Side-chain substitutions in a minibinder against a STAS/SEC14 domain protein

The surface covered by the binder was a largely hydrophobic stretch of helices and loops, bordered by charged side chains, on a STAS/SEC14 domain-containing protein from Alphaproteobacteria. All structures and outcomes here were computed, so they are predictions of binding rather than measurements.

Target sequence: MPIHFTIDHKARYVEAKFDGHLVLKDIEDFCDAVVGQNGLSYRKLIDGRTAYGTYNDADVMALGARLSAYETYGPRGALALVPAPEFSLELVDRLMNLGKGGRPAKGFLSIDAARKWLAEQPEA

Starting binder sequence: SRELRYEVARTIRRVFRLAGIPTEDNELYDELVDIVESGDERTLRRLSPLVSIAAMNADVARRRRQ

The two are predicted to dock like this:
């Protein structure tokens, strides 16, 4: 299973590690599990340092539709991403904020920095 | 592979299309294209989830405006 995560309901926080080869179903199952546990609005940290995979256009559109349907229940919380080390944080930040997504999203070099930033973000 | 490179490039174009942002004279787009054209397979496999997240976020934002 390439996605391991925990949900801290007291802190309203999700911490996930994306590790290895990801396919559409992995992402769908993760999103469904978080939403099913009332975590849609929680702050989220994704450790993606060792993640890889390929999605085609249909996969991306299906995930977008799924996330859009979930947003009818409420806003998504802030996202902190720890990306693969090949990419600059400037690139990551510009990519994640391209378009008007509405939730704060930011890249970090370390888990500790990501956690600190998320603690400063308002609850959704 | 050629298929991977094609798919990642296509996802990048979709990100910009969904965001409603032209690719002409766009520094971010040019940087991404350079990575796709010069990157090895390992780099492309790691870039793919990142651009897919961006495309998903742009699509959600686009649907919200409708």
């Amino acid at each position: 299973m390439p996605i391991h995560f925990t949900i801290d309901h007291k802190a309203r926080y999700v911490e996930a590690k994306f590790d290895g080869h990801l396919v559409l179903k992995d992402i769908e199952d993760f999103c469904d599990a978080v939403v099913g546990q009332n975590g849609l609005s929680y702050r989220k940290l994704i450790d993606g340092r060792t993640a890889y995979g390929t999605y085609n256009d249909a996969d991306v559109m299906a995930l977008g539709a799924r996330l859009s349907a979930y947003e009818t229940y409420g806003p998504r919380g802030a996202l902190a991403l720890v990306p693969a080390p090949e990419f600059s944080l400037e690139l990551v930040d510009r990519l994640m904020n391209l378009g008007k997504g509405g939730r704060p999203a930011k890249g970090f070099l370390s888990i500790d920095a990501a956690r600190k930033w998320l603690a400063e973000q308002p609850e959704a | 592979s050629r298929e991977l490179r094609y798919e990642v490039a296509r996802t990048i174009r979709r990100v910009f299309r969904l965001a409603g942002i032209p690719t002409e004279d766009n520094e971010l787009y040019d940087e991404l294209v350079d990575i796709v054209e010069s990157g090895d397979e390992r780099t492309l496999r790691r870039l793919s989830p990142l651009v897919s997240i961006a495309a998903m976020n742009a699509d959600v934002a686009r649907r919200r405006r409708q």

The 66-residue binder had three helices. Helix 3 made most of the contacts, running from target F87 past Y55 to E71. Helix 1 met target D57 and L98, and helix 2 met target L91, R94 and L95. Each mutant was compared with the baseline, the best design up to that point. Substitutions always refer to the binder.

The first mutant, R10N, A19D, R46K and N57D, ranked worse. Binder N10 traded a salt bridge with target D57 for a hydrogen bond, and binder D19 put a charge where alanine had touched target L98. These changes may have outweighed the new salt bridges from binder D57 to target R76 and R103. Binder K46 kept the ion pair with target E86.

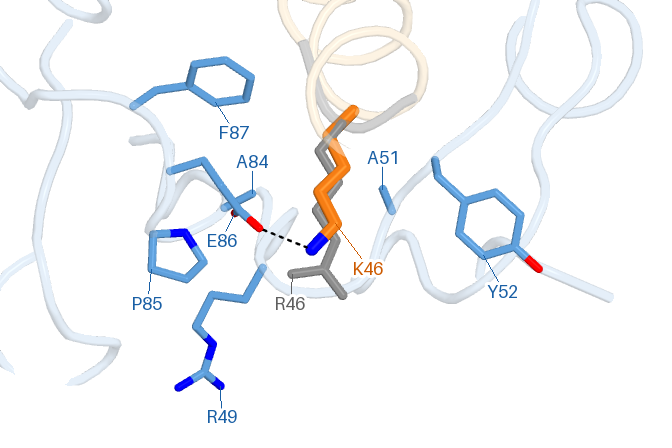
R46K near target A84, E86 and F87, with the old side chain gray, the new one orange and target residues blue. Here and below, any dashes link polar atoms that lie close in one sampled model; some don't hold up in repeat predictions, and the text doesn't count them.

With E7I and R63Y, predicted binding was stronger. In helix 1, isoleucine replaced a glutamate and lay loosely against target T54, Y55, D57 and V60. In helix 3, the tyrosine met target E71 and T72, whereas arginine had met A65 and S68. The whole pose shifted, bringing binder R14 and L18 against target L63, so neither substitution could be credited alone. This mutant became the baseline.

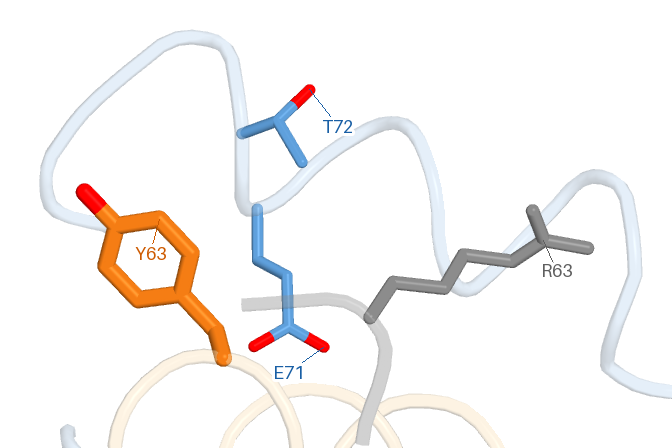
R63Y beside target E71 and T72, with the old binder laid onto the new pose.

E31A with V51P was predicted to be severely damaging, leaving no reliable binding arrangement. The alanine removed a salt bridge to target R94. Binder V51 had only grazed target L95, but proline lacks a backbone amide hydrogen and may have distorted helix 3.

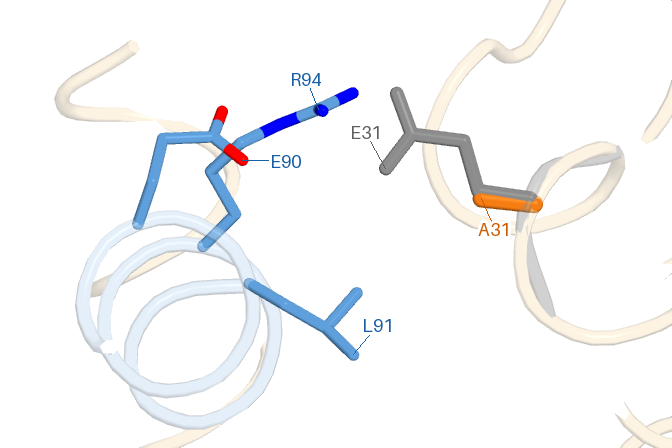
E31A near target E90, L91 and R94, with the mutant laid onto the earlier pose.

The combination L18K, E27L, R42F and R46Q ranked far worse and could not be placed with confidence. It removed both arginines that paired with target E86 and put a charge on the side chain resting against target L63 and G64. Either change could have been costly.

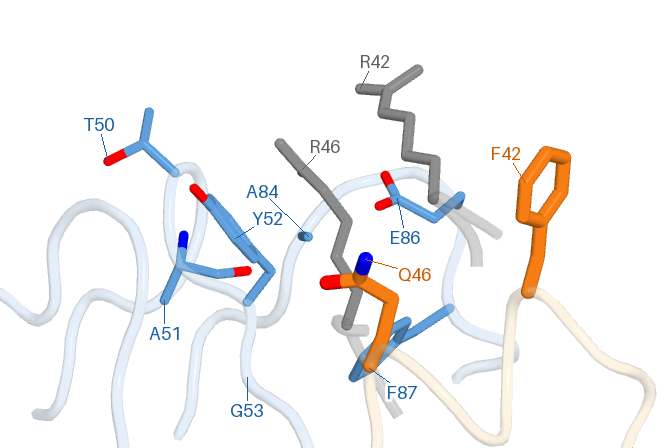
R46Q and R42F near target Y52, A84, E86 and F87.

For L32F and M56G, the predicted effect was strongly negative. Binder F32 gained closer contact with target L91 and L95, but G56 only brushed target L67, where methionine had packed. Glycine probably left a gap and destabilized helix 3.

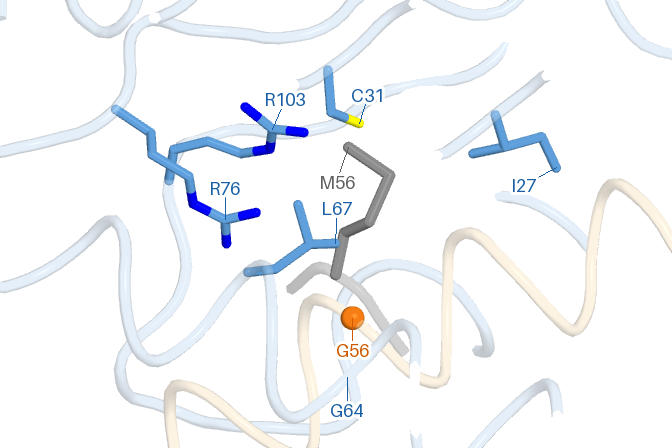
M56G near target G64, L67 and R76.

A mutant carrying R10H, E27Q, T43W and I53W was predicted to bind much more weakly. Binder H10 replaced the salt bridge to target D57 with a hydrogen bond. Binder W43 lay on target E86 and F87, while W53 reached beyond target L81 to F18, I46, G48 and A51. Despite these added contacts, helix 1 lost touch with target L63, perhaps because the bulky rings altered how the binder sat.

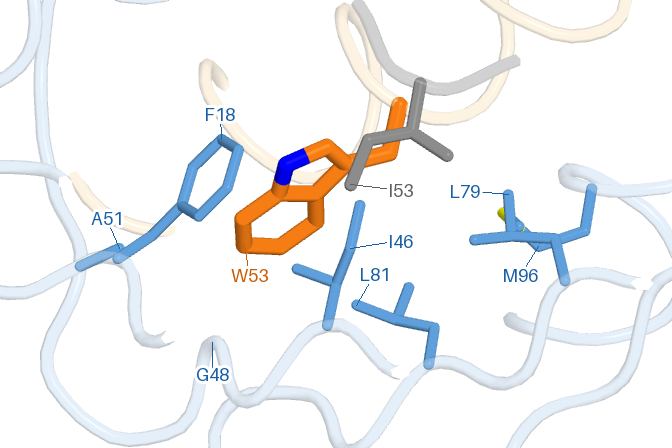
I53W among target F18, I46, A51 and L81.

R10D, E27D, L50E and Y63K together ranked far worse, and no dependable pose emerged. Binder L50 had nestled against target F87, V92 and L95, a poor environment for a carboxylate. Aspartate at binder position 10 would also be expected to repel target D57.

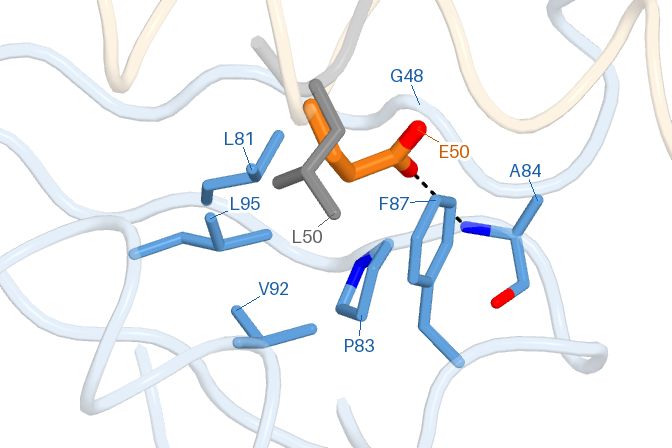
L50E near target F87, V92 and L95.

Predicted binding was also much weaker with R10A, L18F, L32R and A54S, whose placement was uncertain. The salt-bridge partner of target D57 was gone, and a larger ring replaced the leucine beside target L63. Charged or polar groups at binder positions 32 and 54 probably suited target L95 poorly.

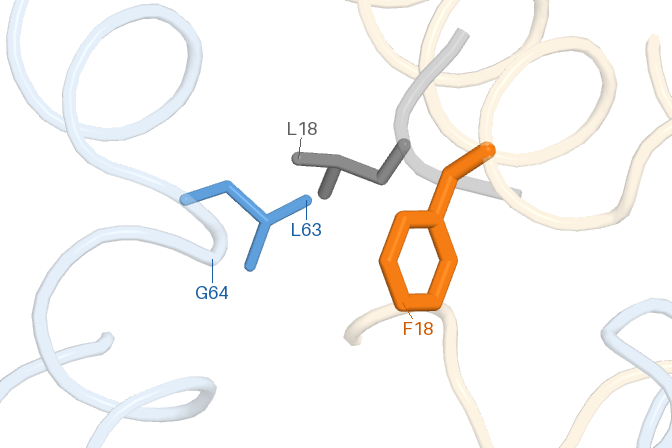
L18F beside target L63 and G64, with the mutant laid onto the earlier pose.

The set P49F, I53M, D59E and Y63R was predicted to be advantageous. Binder P49 had touched target A51 and Y52. Phenylalanine also reached target F18 and Y55, and its backbone formed a hydrogen bond with that of target G53. Binder M53 left target L81 for I27 and Y55. Binder E59 lay on target M61 and G64, whereas aspartate had sat near the like charge of target E71. The restored R63 returned to target A65 and S68 as the pose shifted again. Better filling of the aromatic region was a plausible cause, though no substitution was isolated. This became the baseline, retaining I7.

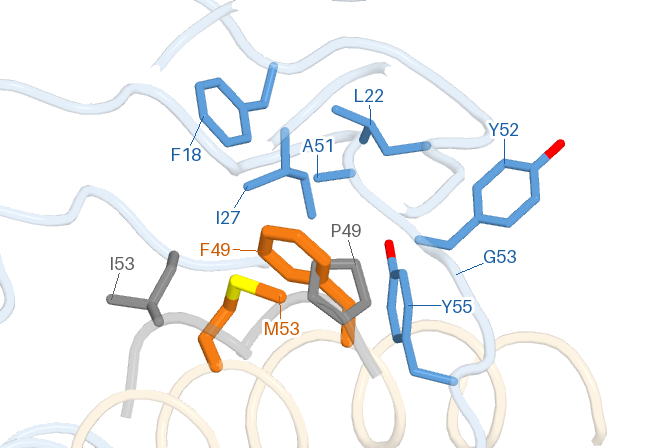
P49F and I53M among target F18, I27, Y52, G53 and Y55.

R10K, A19W, E31W and R63L gave weaker predicted binding. Binder K10 preserved the salt bridge to target D57, and the tryptophans lay on target L98 and G99 (W19) and E90 and L91 (W31). However, binder L63 made no lasting contact, and F49 lost its hold on target G53 and Y55, which may have offset the added surface.

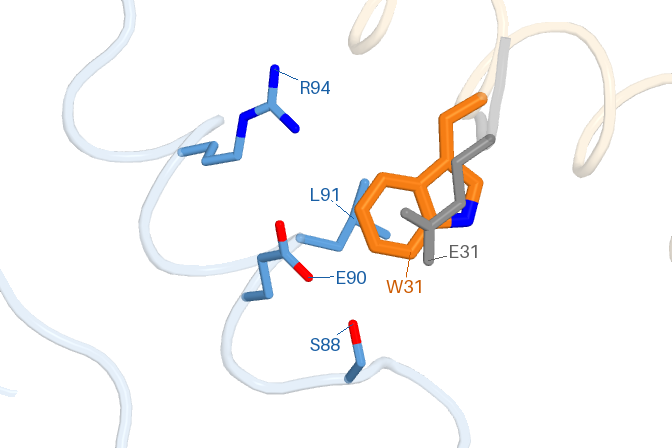
E31W near target E90, L91 and R94.

S52M and A55L were predicted to be tolerated, ranking about level with the baseline, which was kept. Binder M52 extended from target Y55 to V60 and L63, and binder L55 met target L63 instead of V60. The backbone bond from binder F49 to target G53 disappeared, possibly cancelling any gain.

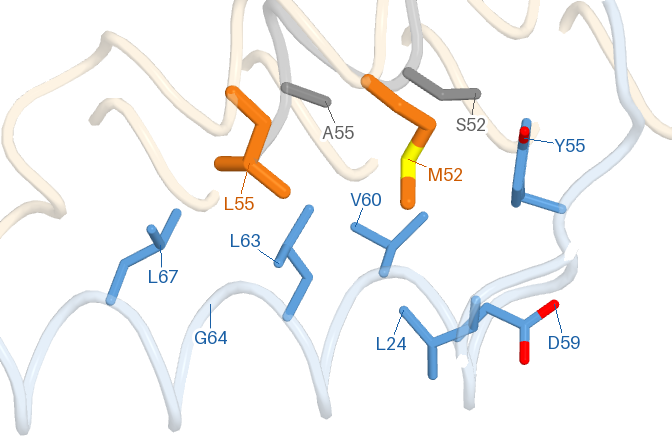
S52M and A55L near target Y55, V60 and L63.

I21V with N57A left the ranking essentially unchanged and was not carried forward. Valine still touched target L98, while alanine gave up the hydrogen bond to target R76, suggesting that this bond contributed little.

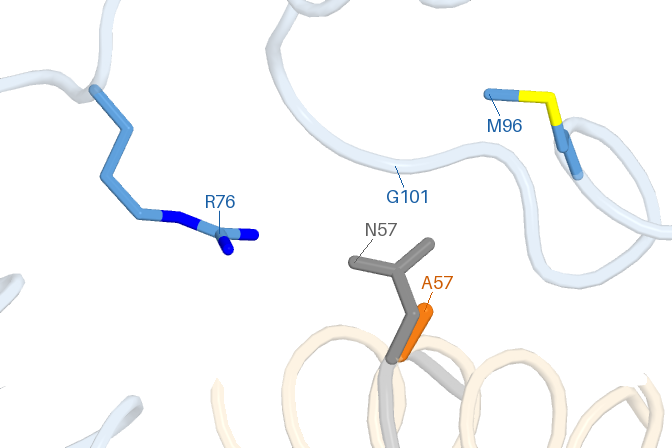
N57A near target R76, M96 and G101.

The predicted effect of L32K, A54G, M56V and A61M was strongly negative. Binder K32 lost target L95, G54 only skimmed it, and V56 no longer reached target Y55. Binder M61 added little contact. Thinner hydrophobic packing and two poor helix formers in helix 3 were likely contributors.

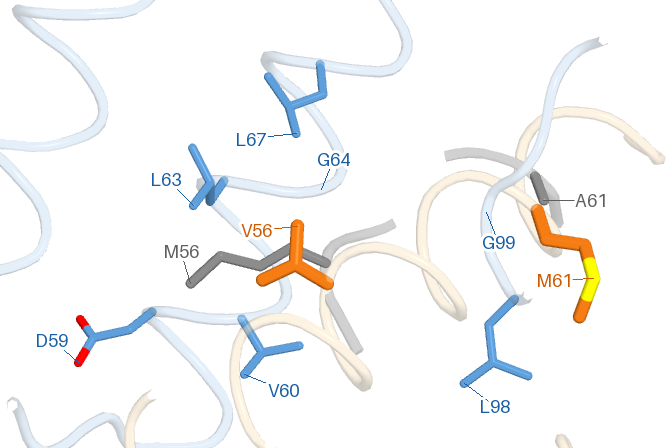
M56V and A61M near target V60, L63, L98 and G99.

With E27N and R46Y, the binder was predicted to bind more weakly. Its position 27 stayed marginal to target R94. The tyrosine covered more surface, including target T50, A51 and Y52, but could not form the salt bridge with target E86, which probably mattered more.

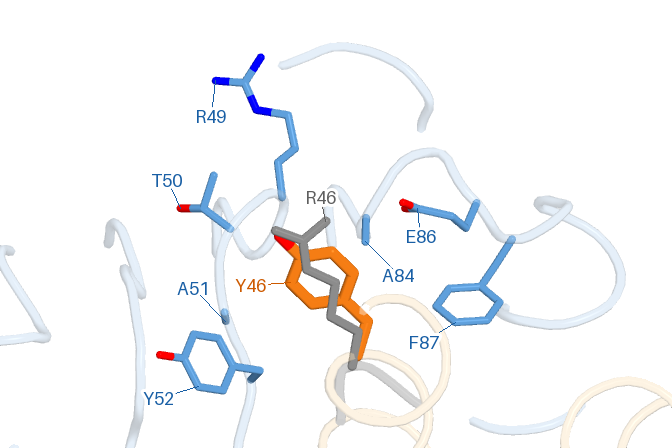
R46Y near target Y52, A84, E86 and F87.

S52M paired with R62F ranked about the same, so the baseline stood. Binder position 62 made no sustained contact with either side chain. Methionine again reached target V60 and L63, and again hydrogen bonding to target G53 was lost, consistent with an even trade.

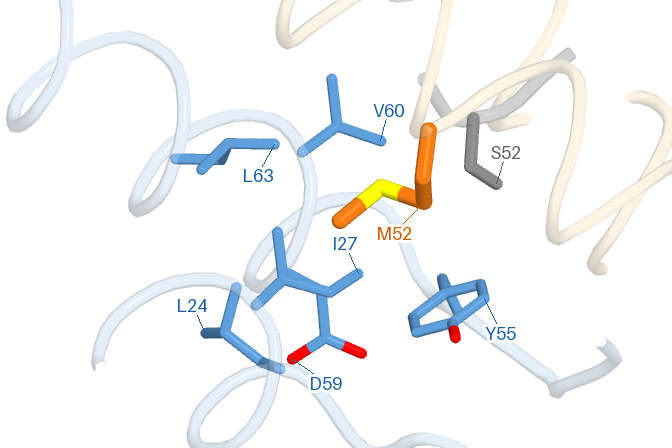
S52M near target Y55, D59, V60 and L63.

L32Q, S48Y, F49Y and N57Y ranked far worse, with no trustworthy complex predicted. Tyrosine at binder position 48 removed the small serine that had bonded to the backbone of target G53. At position 49 it added a hydroxyl to a ring packed among target aromatics. Crowding was possible, as was a penalty for polar glutamine beside target L91 and L95.

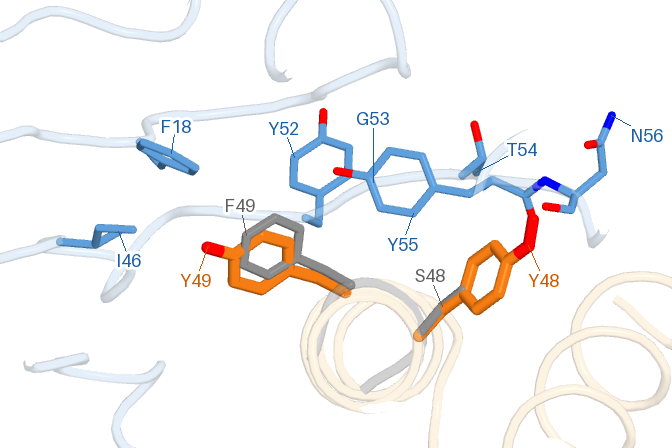
F49Y and S48Y near target F18, Y52, G53 and Y55.

Predicted binding weakened with I7F, R14N, F16V and S52F. Binder F7 spread over target T54 to N56, and F52 reached target L24, I27, V60 and L63. Against this, binder N14 reduced a salt bridge with target D57 to a hydrogen bond, V16 lost target L98, and F49 lost its backbone bond. The added aromatic contact apparently did not compensate.

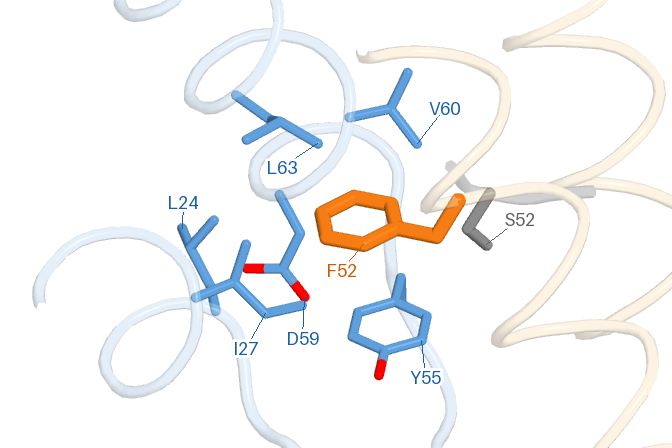
S52F among target L24, I27, Y55, V60 and L63.

The best design overall carried E7I, P49F, I53M and D59E, with R63 as at the start. It ranked far better than the starting binder, and its interface was predicted with confidence.

Final binder sequence: SRELRYIVARTIRRVFRLAGIPTEDNELYDELVDIVESGDERTLRRLSFLVSMAAMNAEVARRRRQ

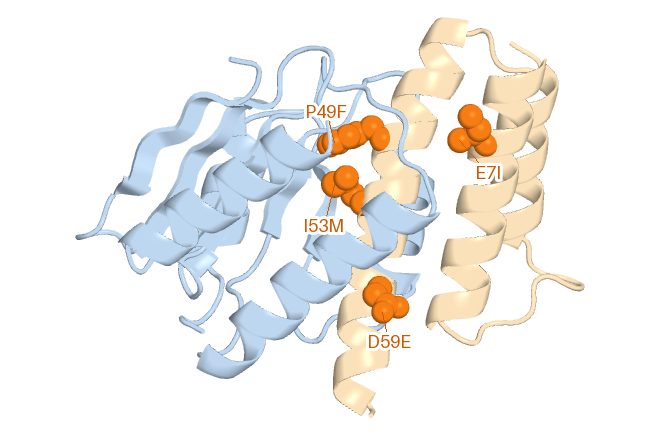
The final complex, with the target pale blue, the binder pale orange and side chains differing from the start as orange spheres.

Because substitutions came in groups, the lessons for single positions remain inferences. The predictions favored a hydrophobic face on helix 3, with binder F49 among target F18, Y52 and Y55, M53 against target I27 and Y55, and M56 against target Y55, V60 and L63. Binder S48 and the F49 backbone bonded to target G53. The target patch of F87, L91, L95 and L98 was best matched by nonpolar residues such as binder F16, L32, L50 and A54. At the rim, the predictions favored arginines at binder positions 10 and 14 for target D57, and at 46 for target E86.

Binder positions 21, 52, 55, 57 and 62 accepted some change without predicted gain. The predictions argued against charges facing the hydrophobic patch, glycine or proline in the middle of helix 3, and large aromatic side chains gained at the expense of rim salt bridges.